The starting design is a nanobody (VHH) of 119 residues, modelled against a bacterial STAS/SEC14 domain-containing protein.

Target sequence: MQEITFITYKGVRILYEDLENAKQEDVLPWIERAKGVIRSQPEKSVLALLNVKNAKFDTEVTAALKEFAKGNEPYVKFAAVYGIEGLKEIIFKSVLTFTGRKNLVLCKTLEEAKDILASKV

Starting design: QVQLVESGGGLVQAGGSLRLSCAASGYTSSIAATGWYRQAPGKERELVAGILGDGSFTYYADSVKGRFTISRDNAKNTVYLQMNSLKPEDTAVYYCAASDPRNLDYLYWGQGTQVTVSS

A model of the two together, with the target as the first chain:
Amino acid sequence: MQEITFITYKGVRILYEDLENAKQEDVLPWIERAKGVIRSQPEKSVLALLNVKNAKFDTEVTAALKEFAKGNEPYVKFAAVYGIEGLKEIIFKSVLTFTGRKNLVLCKTLEEAKDILASKV
Amino acid sequence: QVQLVESGGGLVQAGGSLRLSCAASGYTSSIAATGWYRQAPGKERELVAGILGDGSFTYYADSVKGRFTISRDNAKNTVYLQMNSLKPEDTAVYYCAASDPRNLDYLYWGQGTQVTVSS
């Protein structure tokens, strides 16, 4: 199920944003809930882990995630994204370039993502 | 519902150039991104270059940056890969792939075109 929850990893609080196996219709409602959680946090305080493994994207969802990432910028200290590869990576990297974000990376495993985020304390 | 046909492969000496073409037919208005993958014998298929359907963003693997250029001709529904300064390591079957905007994980694939770079 699509969740947003804080987890603790190696003593570090990480916001786990779970879109694993999400369908296109699940993503927009999840974004609205996630805005409420992220944008209520202190500025530059959130270590965010976004899991989109097997999530189904279309261009509408991609545009929404682009705006979501842009609006989160003031609250996020660092973000890691897991589950993007191939041609989808091209689309995602175009979003990163458009937003100018330097505090977001793509990761190949959840363990890599958690390790990177824990290193940003 | 989208067919992709690659052409332009062949045998070329190191340092030479080739231009690959990927002609799309069918519901081509439904392509979100087009890319070139390559697969050398015994290796996994790897993304080499890509272009968004509107042409606004291009991507290159580090191994080909500065040597390869991807472009598109909307009137012909064709994506090109200009390959310059070719090296023997570029030898592979090159595949064109396109993603469906309704499900970006769904890829249409071409049949592939062989590129062989001799020393």

Residues are numbered sequentially along each chain, with no antibody numbering scheme. Every structure and binding effect here, however plausible, is computed rather than measured.

The binder sits mainly against a helical stretch of the target running from Leu87 to Thr97. Its framework residue Tyr37 lies against target Leu87 and hydrogen bonds to that residue's backbone, while framework Leu47 covers Gly86 and Ile90. Ala33 in CDR1 and Leu52 in CDR2 meet target Ile91, and CDR2's Phe57 and Tyr59 rest on Ile90 and Lys93. In CDR3, Pro101, Arg102 and Leu104 use their backbones to hydrogen bond with target Thr59, Gln24 and Phe57 respectively, and Asp105 forms a salt bridge with Lys88.

Each mutant is compared with its parent, the best design so far. All mutations are in the binder.

Does T34E+G50R send binding up, down, or leave it flat?

Prediction: Down. In the parent, Thr34 in CDR1 only grazes target Leu87, and Gly50 in CDR2 grazes Ile90. The mutant cannot be placed reliably on the target. Long, charged side chains probably suit this greasy patch poorly, though neither mutation is tested alone.

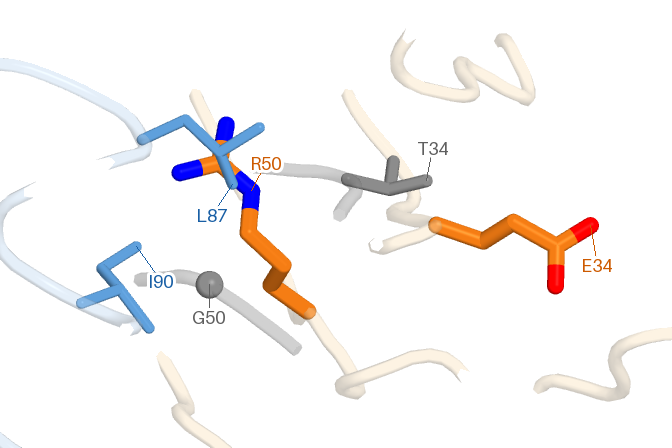
T34E+G50R near target Leu87 and Ile90, with old side chains in gray, new ones in orange and target residues in blue. Only one of the repeated predictions is pictured each time, with dashes for its possible hydrogen bonds; a bond that most other predictions lack is treated as absent in the text.

How does G50Y+Y59F+P101T+L104N alter the interaction with the target?

Prediction: It is greatly diminished, and no dependable binding pose emerges. In CDR2, the mutant adds a ring at Gly50 and strips the hydroxyl from Tyr59, both beside target Ile90. In CDR3, it replaces Pro101 and makes position 104 polar, where leucine nestled against target Phe57, Asp58, Lys88 and Ile91. Crowding or lost nonpolar contact could each be responsible.

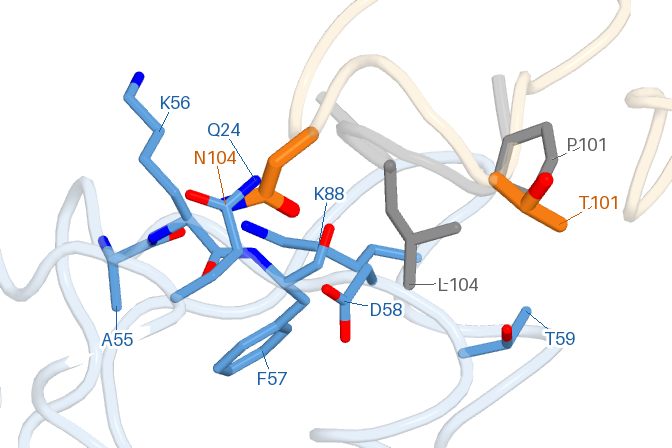
L104N and P101T laid onto the parent's pose, near target Phe57, Asp58, Thr59 and Lys88.

With D105Y, would the complex be more or less stable?

Prediction: Less stable. Asp105 in CDR3 leans on target Lys88 and pairs with its positive charge. Tyrosine is bulky and neutral, so it cannot keep that salt bridge, a likely reason why the mutant has no well-defined placement.

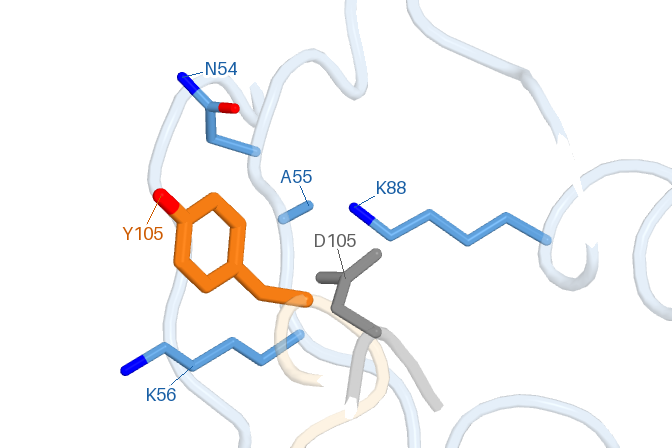
D105Y with target Asn54, Ala55, Lys56 and Lys88.

What is the verdict on A97W: tighter, looser, or the same binding?

Prediction: Looser. Ala97, at the base of CDR3, just brushes target Leu87. With tryptophan there, the model finds no convincing arrangement of the complex, which suggests too little room for so large a ring.

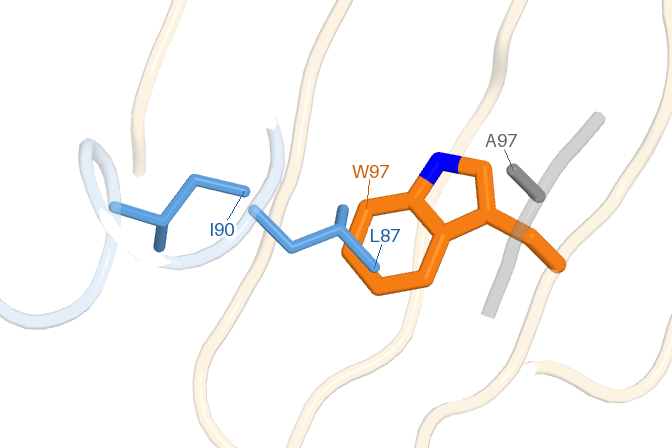
A97W beside target Leu87 and Ile90.

Is binding up, down, or flat with A33V+P101K?

Prediction: Up. In CDR1, Ala33 reached only target Ile91, whereas valine's branched side chain meets Leu87, Ile90 and Ile91. In CDR3, Lys101 keeps the backbone hydrogen bond to target Thr59 and also settles against that residue. Either improvement in fit may contribute, and both mutations pass into the new parent.

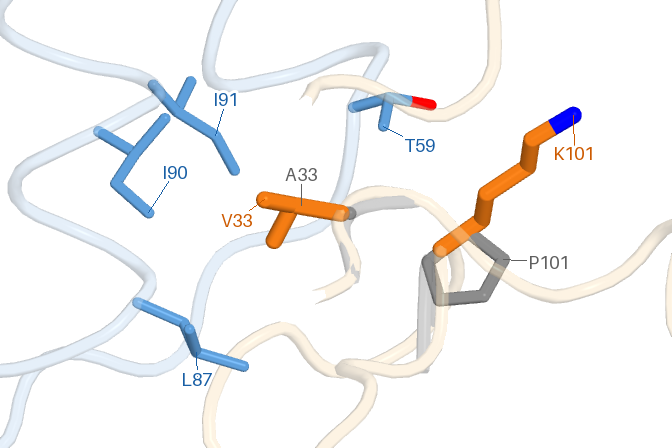
A33V+P101K with target Thr59, Leu87, Ile90 and Ile91.

What does F57Y+A97F+A98I+D105E do to the interaction?

Prediction: It is sharply diminished, with no trustworthy pose. Binder Phe57, which lay along target Ile90, Lys93, Ser94 and Thr97, gains a hydroxyl. Two CDR3 alanines at the edge of Leu87 grow much larger, and Asp105, paired in this parent with target Lys56 and Lys88, is lengthened. Crowding near Leu87 would echo A97W, but the causes cannot be separated.

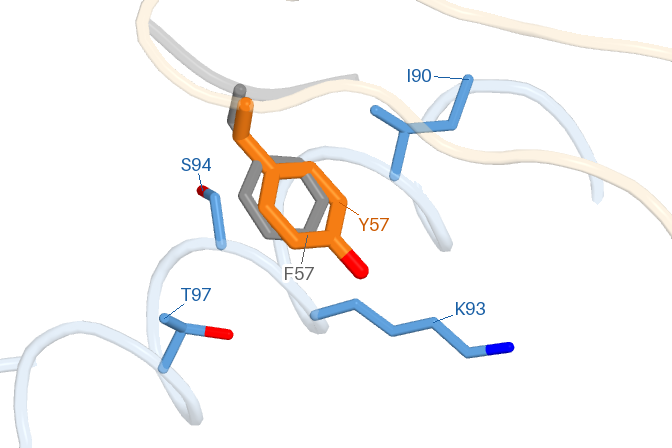
F57Y laid onto the parent's pose, beside target Ile90, Lys93, Ser94 and Thr97.

Would F57V make the complex more or less stable?

Prediction: More stable. Valine at this CDR2 position keeps contact with target Lys93 and Ser94 but gives up Ile90 and Thr97. Its neighbours shift too: binder Leu47 moves from Ile90 to Leu87, Leu52 moves from Ile91 to Ile90, and Leu104 leaves Ile91. The contacts alone do not explain the gain, although a compact side chain may let the binder seat better on the helix. F57V is carried forward.

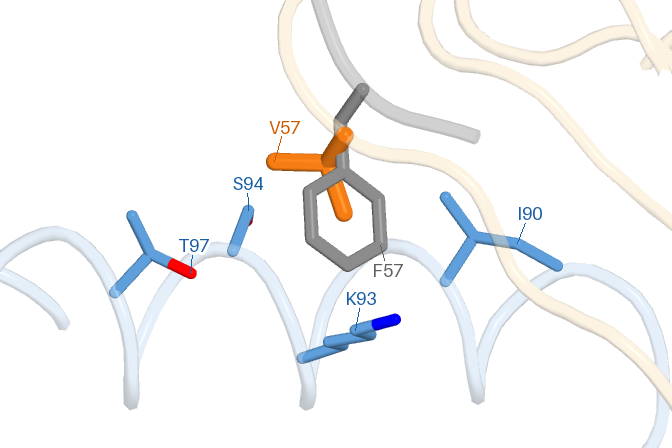
F57V against target Ile90, Lys93, Ser94 and Thr97.

Does A32M+T58I+A97S+L104V bind tighter, looser, or the same?

Prediction: Looser. Met32 in CDR1 gains contact with target Thr62 and Ile91, and Ser97 remains at the fringe of Leu87. However, Ile58 in CDR2 loses the backbone hydrogen bond that threonine made to target Lys93, and Asp105 loses its salt bridge to Lys56. Val104 keeps its bond to target Phe57 while trading Asp58 for Ile91. The polar losses may outweigh the added packing.

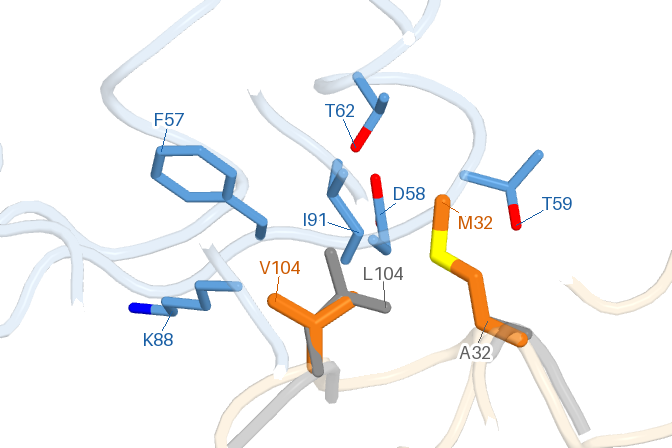
L104V and A32M among target Phe57, Asp58, Thr59, Thr62, Lys88 and Ile91.

Up, down, or flat: where does V57L take binding?

Prediction: Down. Leucine touches the same target residues as valine, Lys93 and Ser94, so its extra length adds no partner. Meanwhile binder Asp105 lies closer against Lys88 but loses its salt bridge to Lys56. Together with F57V, this suggests that valine fits here better than larger nonpolar residues.

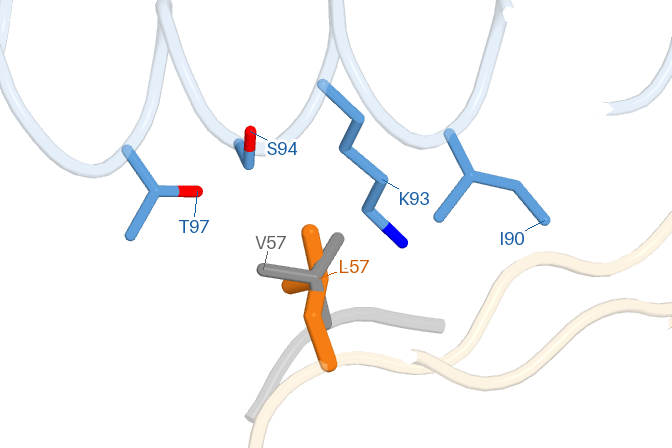
V57L beside target Ile90, Lys93, Ser94 and Thr97.

How is the interaction affected by L52I+V57S+T58W+K101W?

Prediction: It is much diminished, and the binder's position becomes uncertain. The mutant reshapes Leu52, which touched target Ile90, and makes position 57 polar beside Lys93 and Ser94. It also puts tryptophans at 58 and 101, whose backbones bonded to target Lys93 and Thr59. Those rings may be hard to accommodate, but no single cause is isolated.

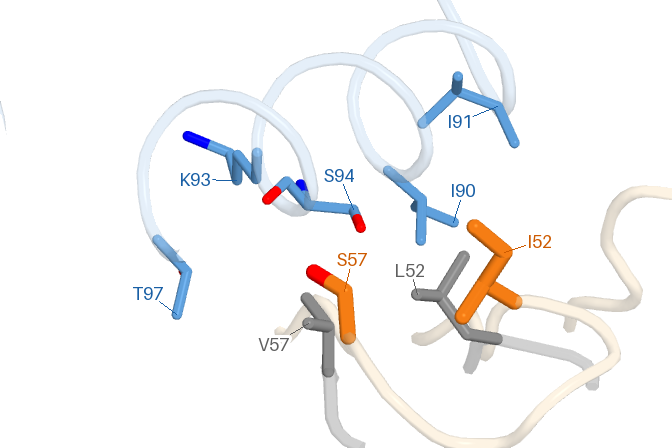
V57S and L52I near target Ile90, Ile91, Lys93, Ser94 and Thr97.

If G35D+R102N+L104I+L107I went into the binder, would the complex be more or less stable?

Prediction: Far less stable, with no reliable docking arrangement. Gly35 in CDR1 and Leu107 in CDR3 both skirted target Leu87, and aspartate at 35 would bring a charge to that nonpolar spot. Arg102 and Leu104 supplied backbone bonds to target Gln24 and Phe57, which a change in loop shape could upset. Any of these might matter.

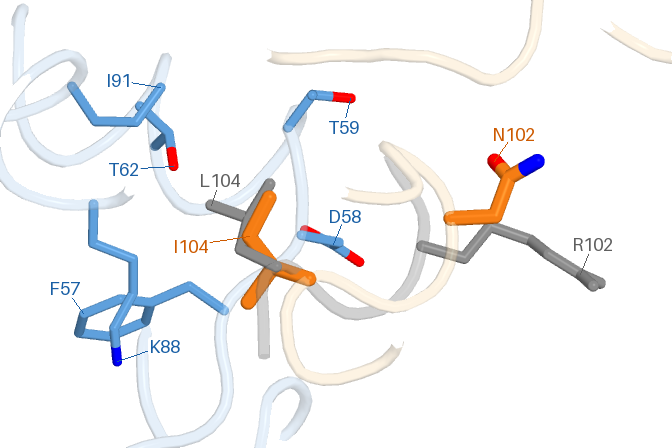
L104I and R102N laid onto the parent's pose, near target Phe57, Asp58, Thr59 and Lys88.

Tighter, looser, or the same: how does Y59E+A97P+R102E+L104G bind?

Prediction: Looser. Glu59 still touches target Ile90 but loses tyrosine's hydrogen bond to Glu89, whose charge it now shares. Glu102 drops the bond to Gln24, Gly104 gives up leucine's packing and its bond to target Phe57, and Pro97 stays marginal. Binder Val33 also leaves Ile90, and Val57 leaves Lys93 and Ser94. New hydrogen bonds from binder Asn103 to target Phe57 and Thr62 apparently do not compensate.

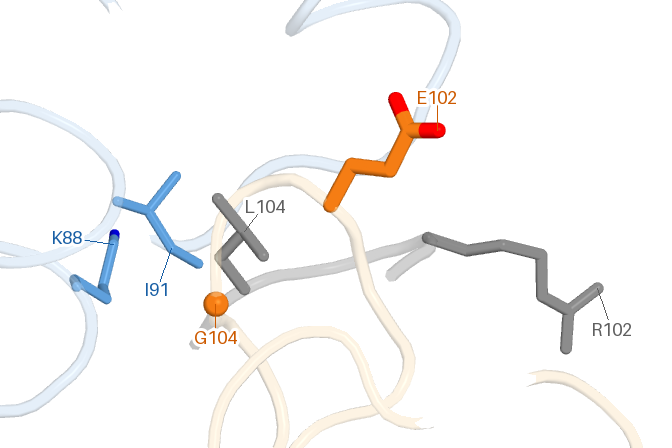
L104G and R102E near target Lys88 and Ile91, with the parent laid onto the mutant's pose.

Does binding go up, down, or stay flat with T34G+I51L+T58I+S99K?

Prediction: Far down, and the model cannot settle on a pose. Binder Thr34 and Ser99 sat at the margin of target Leu87, Ile51 at the margin of Ile90, and Thr58 bonded to Lys93. A long, charged lysine near Leu87 is one suspect and a more flexible CDR1 another, but the contacts cannot decide between them.

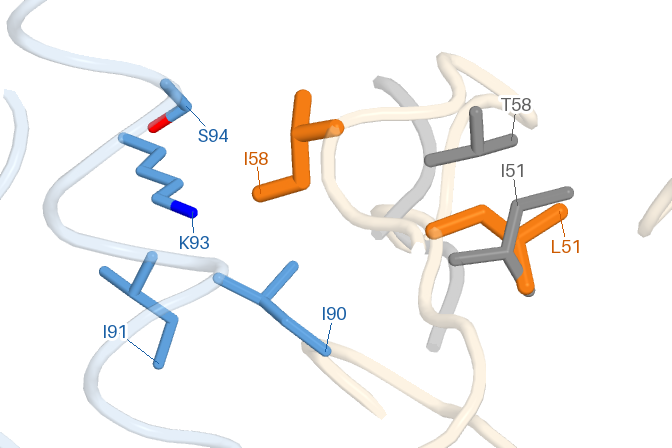
T58I and I51L near target Ile90, Ile91, Lys93 and Ser94.

How does L52E+S99A change the interaction?

Prediction: It is essentially unaltered. Glu52 in CDR2 exchanges leucine's contact with target Ile90 for a salt bridge to Lys66 and a hydrogen bond to Ser94. Ala99, like serine, only skims Leu87, while binder Tyr59 adds contact with Glu89. The polar gains may just offset the lost packing and the cost of drawing a charge out of water. The parent stays as it is.

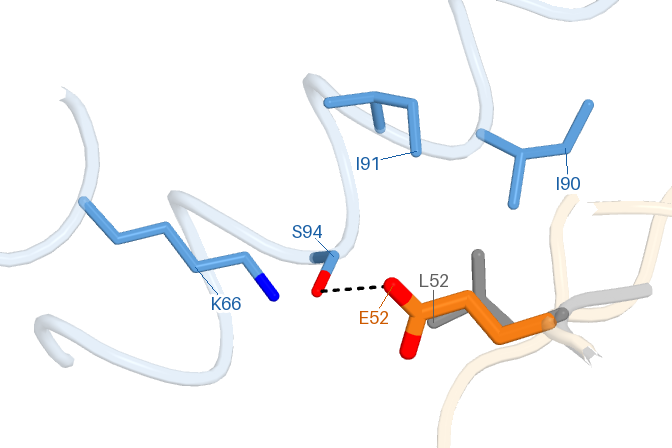
L52E with target Lys66, Ile90, Ile91 and Ser94.

Is the complex more or less stable with L52E+T58E+S99A+L107V?

Prediction: More stable. Glu52 again pairs with target Lys66 and Ser94. Glu58 keeps the backbone bond to Lys93, and in CDR3 both Ala99 and Val107 now sit snugly against Leu87, although binder Leu47 leaves Gly86 and Leu104 leaves Asp58. Since L52E+S99A alone was neutral, the gain appears to need T58E, L107V or both, perhaps through the closer fit around Leu87. All four mutations join the parent.

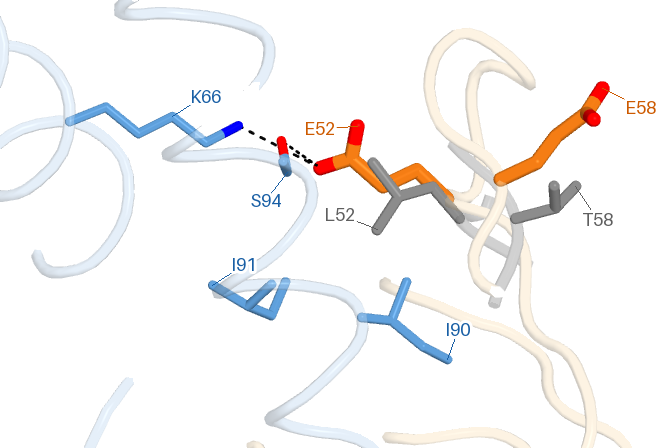
L52E and T58E with target Lys66, Ile90, Ile91 and Ser94.

Is I51M+N103T a tighter binder, a looser one, or the same?

Prediction: Looser. Position 51 in CDR2 only brushes target Ile90, and position 103 in CDR3 only brushes Gln24 and Phe57, both before and after. Binder Leu104 does lose contact with Lys88, so the effect may be indirect, through the shape of the loop.

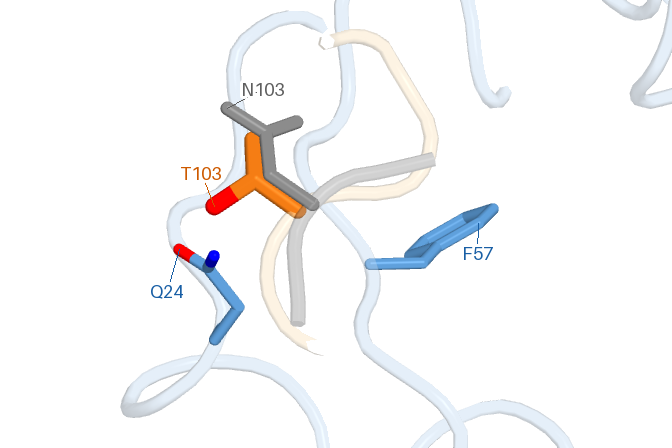
N103T near target Gln24 and Phe57.

Which way does G53R+V57F+E58T+D100L move binding: up, down, or flat?

Prediction: Down. Neither Arg53 in CDR2 nor Leu100 in CDR3 finds a lasting partner. The restored binder Phe57 adds target Ile90 to the contacts valine made in this parent, but Thr58 fails to hold Lys93. Binder Glu52 loses its salt bridge to Lys66, Tyr59 loses its bond to Glu89, and Leu47 slides from Leu87 back to Ile90. The ring may be shifting the binder, consistent with F57V, though the other mutations could contribute.

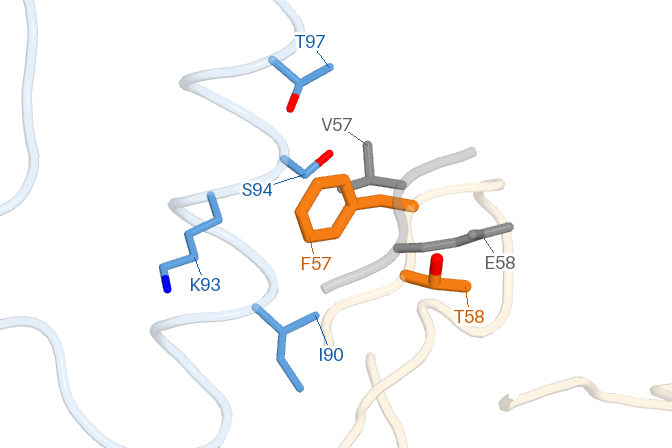
V57F and E58T beside target Ile90, Lys93, Ser94 and Thr97.

What happens to the interaction with A32G+V107L?

Prediction: It is greatly diminished. Gly32 in CDR1 loses alanine's faint contact with target Thr59. In CDR3, Leu107 merely grazes Leu87, where valine fitted closely, and Ala99 loses its hold on that residue too. A poorer fit around Leu87 is a plausible cause, though glycine may also loosen CDR1.

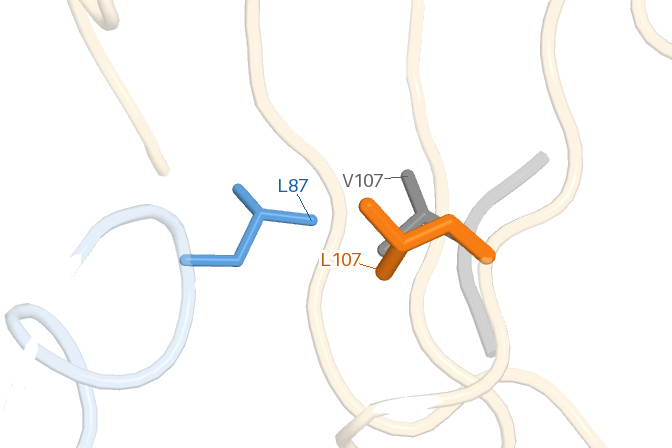
V107L beside target Leu87.

The best design overall carries A33V+L52E+F57V+T58E+S99A+P101K+L107V. It is predicted to bind far better than the starting design, with moderate confidence in the modelled interface.

Final design: QVQLVESGGGLVQAGGSLRLSCAASGYTSSIAVTGWYRQAPGKERELVAGIEGDGSVEYYADSVKGRFTISRDNAKNTVYLQMNSLKPEDTAVYYCAAADKRNLDYVYWGQGTQVTVSS

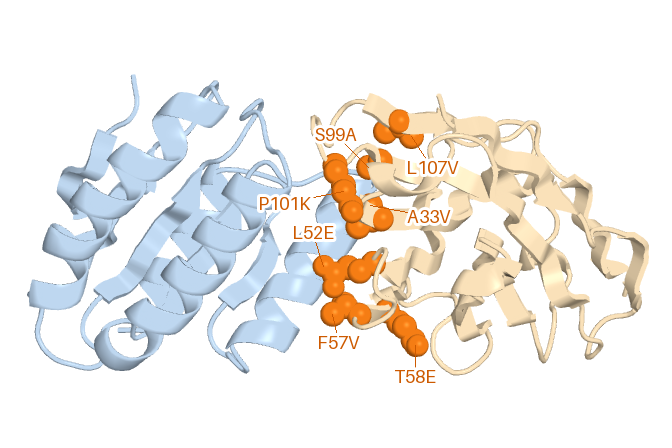
The whole final complex, with the target in pale blue, the binder in pale orange and the side chains that differ from the start as orange spheres.

Against this target, the predictions favor a close nonpolar fit around its Leu87, Ile90 and Ile91. Compact binder residues, Val33, Ala99 and Val107, supply it alongside framework Tyr37 and Leu47. At binder position 57, facing target Lys93 and Ser94, valine is preferred to leucine or phenylalanine.

Around that core, the favored design keeps polar links: binder Asp105 to target Lys88, Tyr59 to Glu89, and Glu52 to Lys66 and Ser94, although Glu52 shows no benefit with S99A alone. It also keeps backbone hydrogen bonds from binder positions 58, 101, 102 and 104 to target Lys93, Thr59, Gln24 and Phe57 respectively. Leucine is the safest choice at 104, though its replacements were only tried in combination.

The predictions argue against a large ring at position 97 and against trading away the charge of Asp105 for tyrosine. Less certainly, because the evidence comes from combined mutations, they also discourage charged or bulky residues at 34, 35, 50 and 99, which border the target's nonpolar patch.